The target is an archaeal protein containing a polymerase beta nucleotidyltransferase domain, and the sequence here may cover just one domain of it. The binding site is a largely helical, hydrophobic surface, bordered by a few strand residues and both ends of the chain.

Target sequence: MILDLFNLDIGKILTLYSISPGSRYTRNELKEKTNLFNVSLDKSLSILLTNKILIKEKRFYAINFNNENAKIILNLIKLEYLKFKEIPLNVFYIIFELSYLFSKEKEIYNVFLFGSYSKLIYTEKSDIDIAIFLKNNNTKTIKKIKQKIKKIEKKSSKIIELHFYEQKDLNQNDKLIKEIKKNGVSFF

Starting nanobody: QVQLVESGGGVVQPGRSLRLSCAASGSTSGIFLMGWYRQAPGKQRELVASIASIDGATNYADSVKGRFTISRDNSKNTMYLQMNSLKPEDTAVYYCYALKRRRGGFFFGGVDDYWGQGTQVTVSS

Predicted complex (target, then binder):
Amino acid sequence: MILDLFNLDIGKILTLYSISPGSRYTRNELKEKTNLFNVSLDKSLSILLTNKILIKEKRFYAINFNNENAKIILNLIKLEYLKFKEIPLNVFYIIFELSYLFSKEKEIYNVFLFGSYSKLIYTEKSDIDIAIFLKNNNTKTIKKIKQKIKKIEKKSSKIIELHFYEQKDLNQNDKLIKEIKKNGVSFF
Amino acid sequence: QVQLVESGGGVVQPGRSLRLSCAASGSTSGIFLMGWYRQAPGKQRELVASIASIDGATNYADSVKGRFTISRDNSKNTMYLQMNSLKPEDTAVYYCYALKRRRGGFFFGGVDDYWGQGTQVTVSS
């Protein structure tokens, strides 16, 4: 089913091919580059082969360029990677997990990546700066989001710095809000 | 809250043609791909053809390539499958299918699928 292609694990695999579409990877190379567990990786590869997005030639997995759906899906993940300015893959995978989380939170109005990653002035020690604009002030929602993001942060080598606002704050004449609107990248 | 309604199925002789239609209604903003699946008795559903909303790119199963043509009329939110040179092997229930993006992108936000009720196509002497 084509729907099975639109998930986090498959998105991680396809990001590798969006960077280098002609690449041929072994299963081990895919595992190392994506950090997927064996079960998740094998399930994802089965879906990609069944839908003819990838082809397997001996031990190598490559994009099936004879399938127009493979080209379409590769372009979709490329557009998402370009939206976040082709930041380093390890950071983009964190952004990817954050986006999945944020898409399910109905109380979020908008979310931005801002700071050094959005301006491409990051270093290896730079934090990931995230601005979350809630529809309504809700401390219970804030705690829930913080707990979920902390789990993602613990699995990574990066600190995720969170800034919570309300939707109405987007209209404020605040320097930081203006910076977020000018240089930030909307997750939505 | 997307509703898909198929029409145009029926019984035809081998070598004849049918045209299937799928009308989409409801919250259709965000549909980025539409297509047709078919299911023959005792088999799994298989993708027959698809059409992307952005660039109109089409994809066909090898078994129907050159015989079937998918198209879309965006003004009517209607998708068509022109099925020429029909074979007994094309006998199946044909399902209209749509993918709609959620907010936050395709792989980030996820995608919802929607299915029609199906229309029977029977190719028999």

Numbering runs sequentially along each chain and follows no antibody scheme. All structures and binding outcomes here are computed, and none is measured. Each step modifies the incumbent, the best design so far, and is compared with it.

## Step 1: L33D

L33D probably leaves the binder holding the target less tightly. In CDR1, L33 only grazes target I2, and the aspartate only grazes target N75. The pose shifts, pulling binder F32 and F106 off target F6. A charge this near a hydrophobic surface may be the cause. The starting design stays.

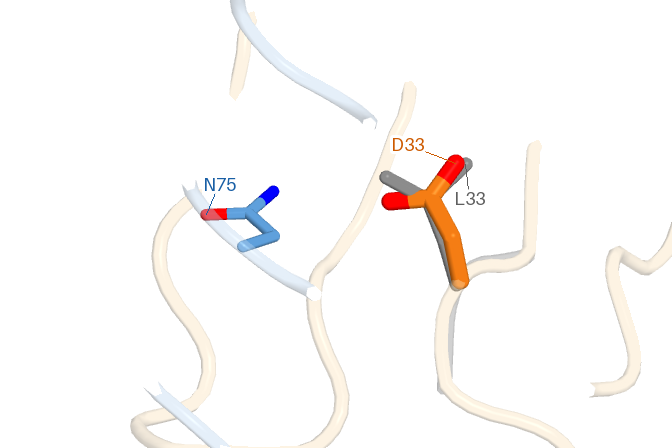
L33D near target N75, with the old binder laid onto the new pose; close-ups show old side chains in gray, new ones in orange and target residues in blue. In every panel, a dashed line is a polar contact in that particular model; the text goes by what most predictions agree on, which may be fewer bonds.

## Step 2: L33M, Y97L, V111I, D113S

The predicted verdict on these four is neutral for binding. M33 reaches target I72, while in CDR3, L97 remains peripheral, I111 keeps target F6 but loses L3, and S113 still rests on target L3. The small changes may offset each other, and none is kept.

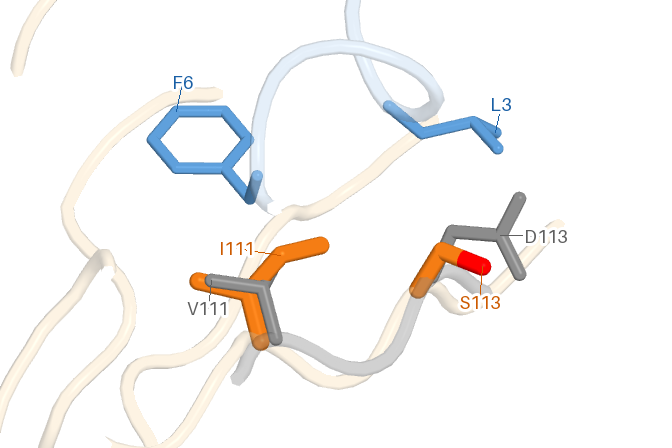
V111I and D113S beside target L3 and F6.

## Step 3: F106K

Bearing F106K, the binder is expected to bind less strongly. This CDR3 phenylalanine lies against target F6, L76 and E80, and its backbone hydrogen-bonds to E80. Lysine moves over to target F84 and F187, ending up near the positive K83. Lost packing and charge repulsion plausibly both hurt, and F106 stays.

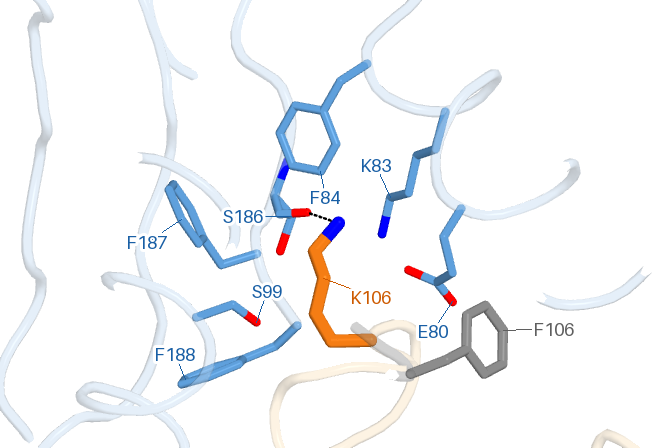
F106K near target E80, K83, F84 and F187, with the old binder laid onto the new pose.

## Step 4: F32W

F32W probably loosens binding. In CDR1, F32 sits on target F6 and L76, whereas tryptophan trades F6 for L79. Binder F107 also loses target L14, and F106 its hydrogen bond to target E80, suggesting that the larger ring disturbs CDR3. It is dropped.

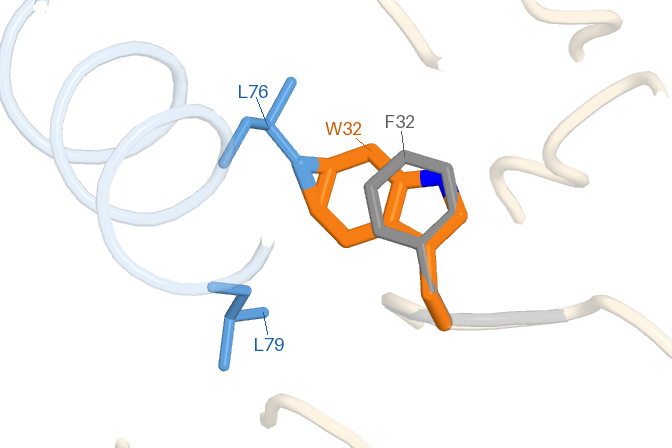
F32W by target L76 and L79, with the old binder laid onto the new pose.

## Step 5: G105Y

For G105Y, the predicted effect is neutral. The CDR3 glycine hardly reaches target E80, while tyrosine packs against E80 and K83. Binder F108 loses its own contact with E80, which may cancel the gain. The incumbent stands.

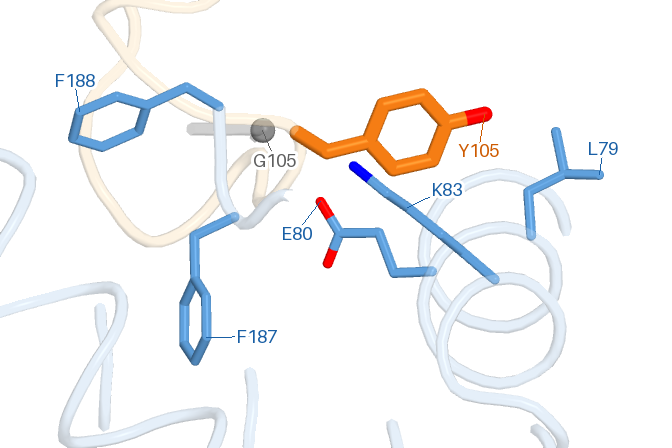
G105Y beside target E80 and K83.

## Step 6: G104N

With G104N, the binder is predicted to bind more strongly. Glycine merely brushes target F187 and F188, while asparagine settles against F188. The pose shifts too: binder D62 forms a salt bridge with target K52, Y97 meets target I2, and F106 leaves target F6 and L76 and reaches F92. Replacing a flexible glycine may reshape CDR3, so the benefit need not be local. This becomes the incumbent.

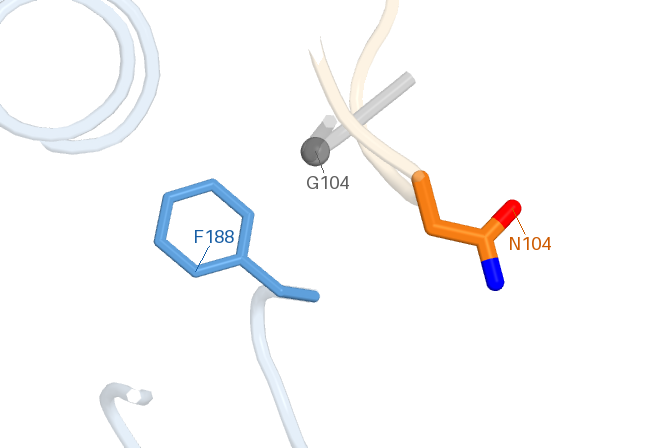
G104N against target F188, with the old binder laid onto the new pose.

## Step 7: G105S

G105S probably leaves binding about as tight. Serine adds a hydrogen bond to target E80, which glycine only skims. Meanwhile binder F106 gives up target E80, F92 and F96 for L76, and F107 gains target G11 and I77. That looks like an even trade, and the incumbent remains.

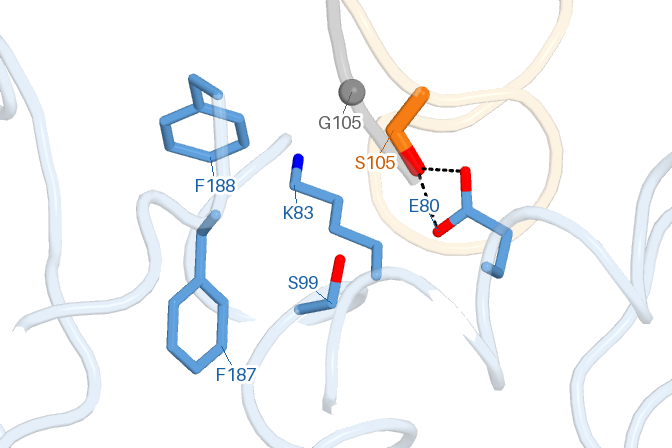
G105S near target E80, K83 and S99.

## Step 8: L33Y

The computed verdict on L33Y is neutral. Tyrosine turns a glancing contact with target I2 into proper packing, but framework residues Y37 and L47 lose I2, and R45 loses target M1. Position 33 seems to accept bulk more readily than a negative charge. Leucine stays.

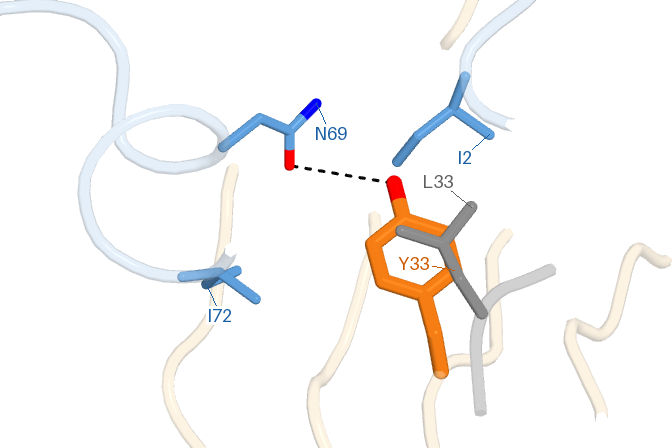
L33Y among target I2, N69 and I72.

## Step 9: A57I, L99S, F108W, G109D

Bearing these substitutions, the binder is predicted to bind far less strongly. No reliable pose emerges, so only the old contacts offer clues. A57 in CDR2 is marginal, but L99 covers target I2, L3 and F6, F108 nestles among target F6, I73, I77 and F96, and the G109 backbone bonds to target S103. Lost hydrophobic contact, crowding or a strained loop could each contribute. The set is discarded.

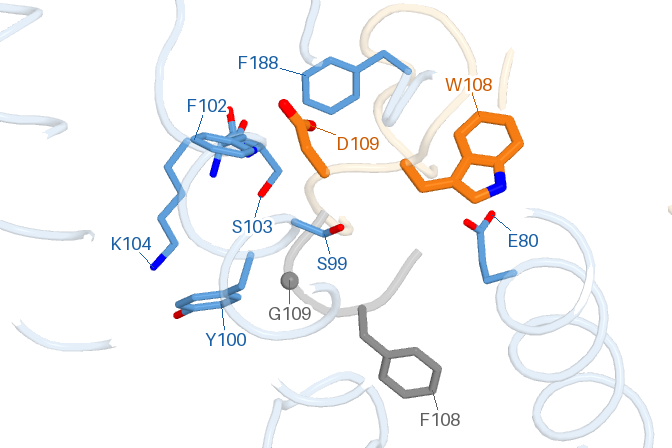
F108W and G109D laid onto the incumbent's pose, near target S99, Y100, F102 and S103.

## Step 10: F108V

F108V probably leaves the binder holding on just as tightly. Valine keeps target N7 and F96 and adds L8, but loses F6, G11, I73 and I77. Binder F107 picks up I77, perhaps compensating for the missing ring. F108 is retained.

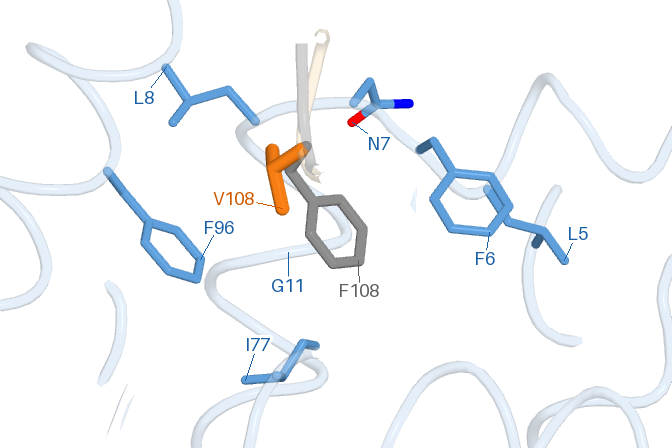
F108V near target N7, L8, I77 and F96.

## Step 11: F107K

F107K comes out neutral for predicted binding. In the starting design, F107 is surrounded by hydrophobic target residues, but in the incumbent it packs only against target L76, which lysine still skims. There is apparently little to lose in this pose. The incumbent is unchanged.

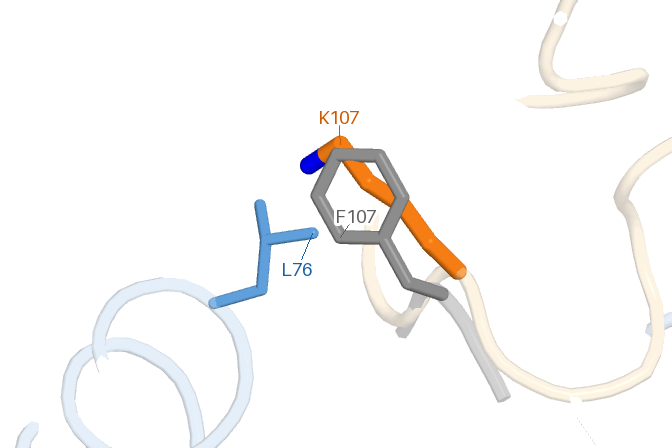
F107K beside target L76.

## Step 12: A52M

Carrying A52M, the binder is expected to bind less strongly. The CDR2 alanine fits against target I72, while methionine reaches L76 instead. Binder R45 and L47 lose target M1 and I2, and S50 loses its hydrogen bond to target N69. The longer side chain may wedge this face away, and it is dropped.

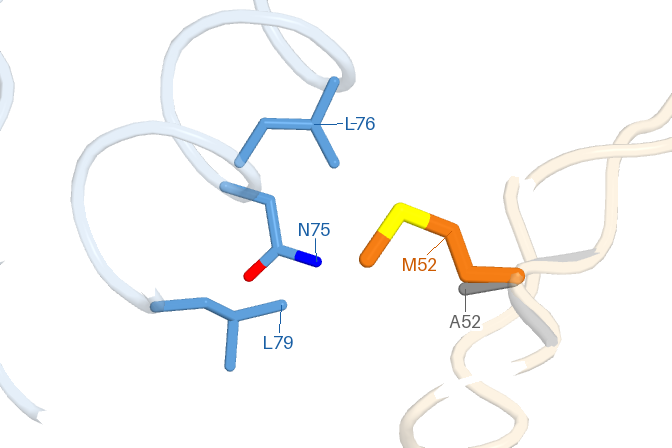
A52M near target N75, L76 and L79, with the old binder laid onto the new pose.

## Step 13: T58I

T58I probably makes little difference to binding. This CDR2 threonine scarcely meets target E68, and isoleucine has no lasting contact. The salt bridge from binder D62 to target K52 disappears without evident cost. T58 stays.

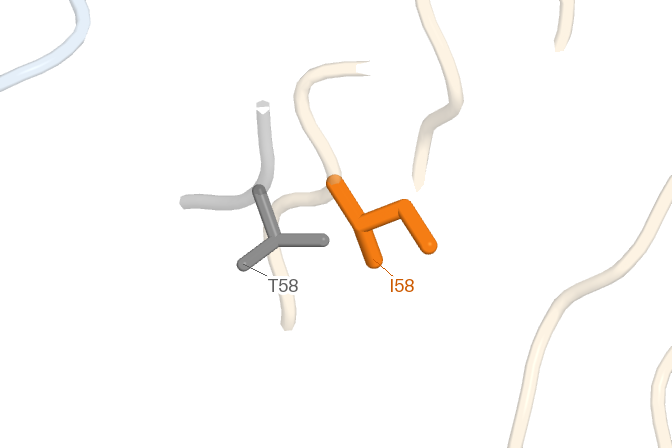
T58I, with no target residue close enough to draw.

## Step 14: I31V, G105S, F106L, V111P

Together, these are predicted to stabilize binding. Position 31 stays clear of the target, and S105 hydrogen-bonds to target S99. L106 keeps the phenylalanine's contacts with target E80, F92, F96 and S99, adding F84 and a backbone bond to S99. P111 still covers target L3 and F6 and may stiffen CDR3. G105S alone is predicted neutral, and no single substitution can take the credit. All four enter the new incumbent.

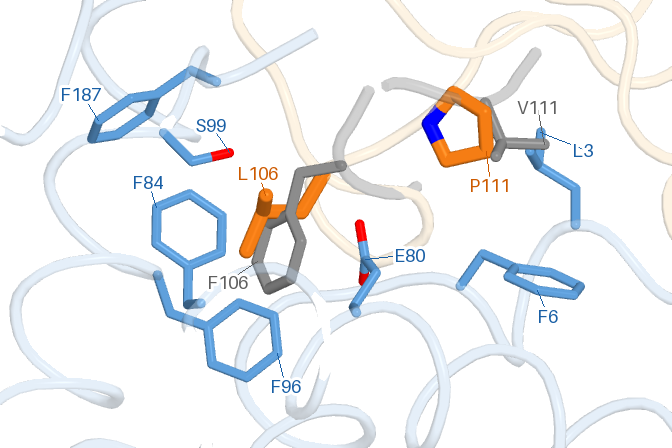
F106L and V111P with target L3, F6, F84, F96 and S99.

## Step 15: T28F

With T28F, predicted binding strength is essentially unchanged. Neither side chain at this CDR1 position makes steady contact with the target, so the ring apparently has nothing to pack against. It is not kept.

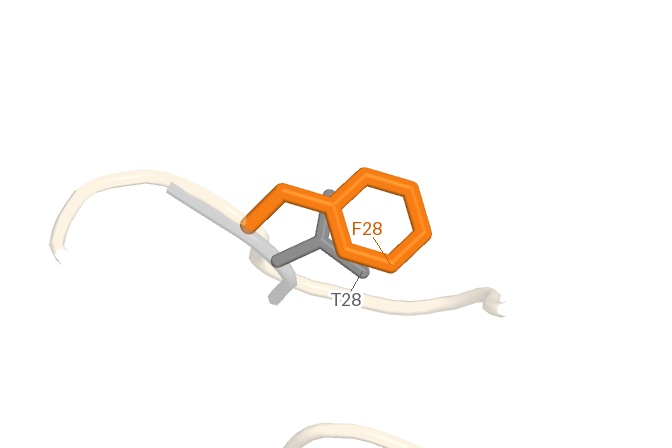
T28F, with no target residue within drawing range.

## Step 16: N104S, L106G, F108Y, D113K

This set probably leaves the binder holding the target far less tightly. No dependable pose is found. In the incumbent, N104 bonds to the backbone of target V111, L106 lies on target F84, F92 and F96, F108 is enclosed by residues including target I10, L14 and I77, and D113 touches target L3. Removing the leucine side chain and burying a hydroxyl are plausible costs, but the four effects cannot be separated. The incumbent stays.

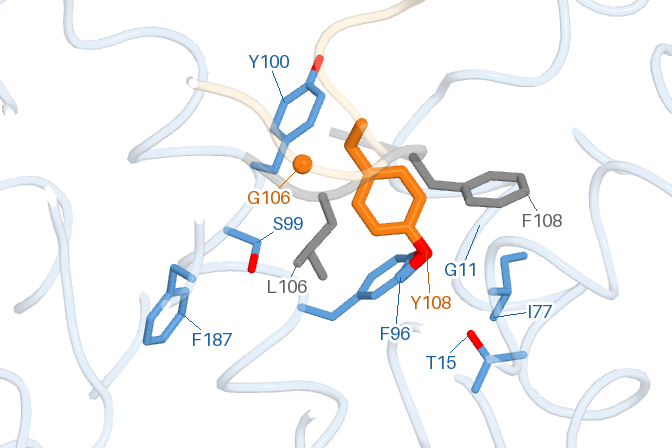
F108Y and L106G near target G11, I77, F96 and S99.

## Step 17: A57S, Y97F, R101L, D113T

The predicted verdict here is destabilizing for binding. S57 moves from target I72 to E68, F97 loses target I2, and T113 keeps target L3. R101, despite lying near target K83, hydrogen-bonds to the backbone of target F187 and F188, which leucine's side chain cannot do. Losing those bonds may matter, though the pose also shifts and no substitution is isolated. None is kept.

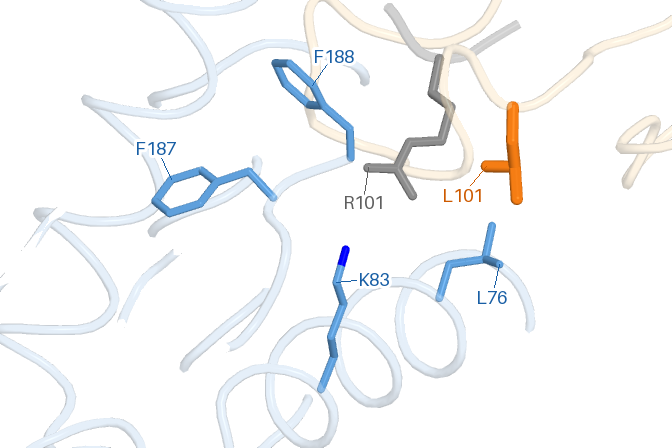
R101L near target L76, K83, F187 and F188.

## The resulting design

The best design overall comes from step 14 and carries I31V, G104N, G105S, F106L and V111P. It is predicted to bind far better than the start, with moderate confidence in the modelled interface.

Final sequence: QVQLVESGGGVVQPGRSLRLSCAASGSTSGVFLMGWYRQAPGKQRELVASIASIDGATNYADSVKGRFTISRDNSKNTMYLQMNSLKPEDTAVYYCYALKRRRNSLFFGGPDDYWGQGTQVTVSS

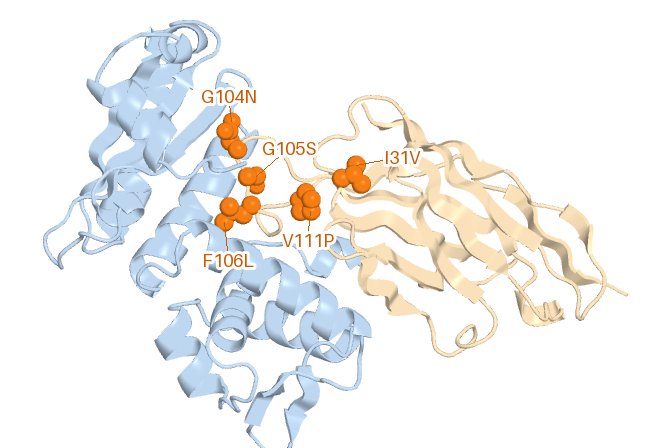
The final complex, with the target pale blue, the binder pale orange and side chains that differ from the start as orange spheres.

## What this target wants

The predictions favor a CDR3 that lays hydrophobic side chains into the helical surface. Binder position 106 suits leucine or phenylalanine against target F92 and F96. F108 sits among target I10, L14, I73 and I77, although valine is tolerated in an earlier incumbent. Binder L99 and P111 cover target L3 and F6, with F32 also on F6.

At the edge, the favored design uses polar residues. Binder R101, R103 and N104 hydrogen-bond to the target backbone at F187 and F188, Y109 and V111, respectively, while S105 bonds to target S99. Of these, only N104 shows a predicted gain on its own.

The predictions argue against aspartate at binder position 33, lysine at 106, and the bulkier tryptophan at 32 or methionine at 52. Larger hydrophobic residues at outlying positions 28 and 58 bring no predicted benefit, and both sets that alter F108 along with other CDR3 residues lose a credible pose.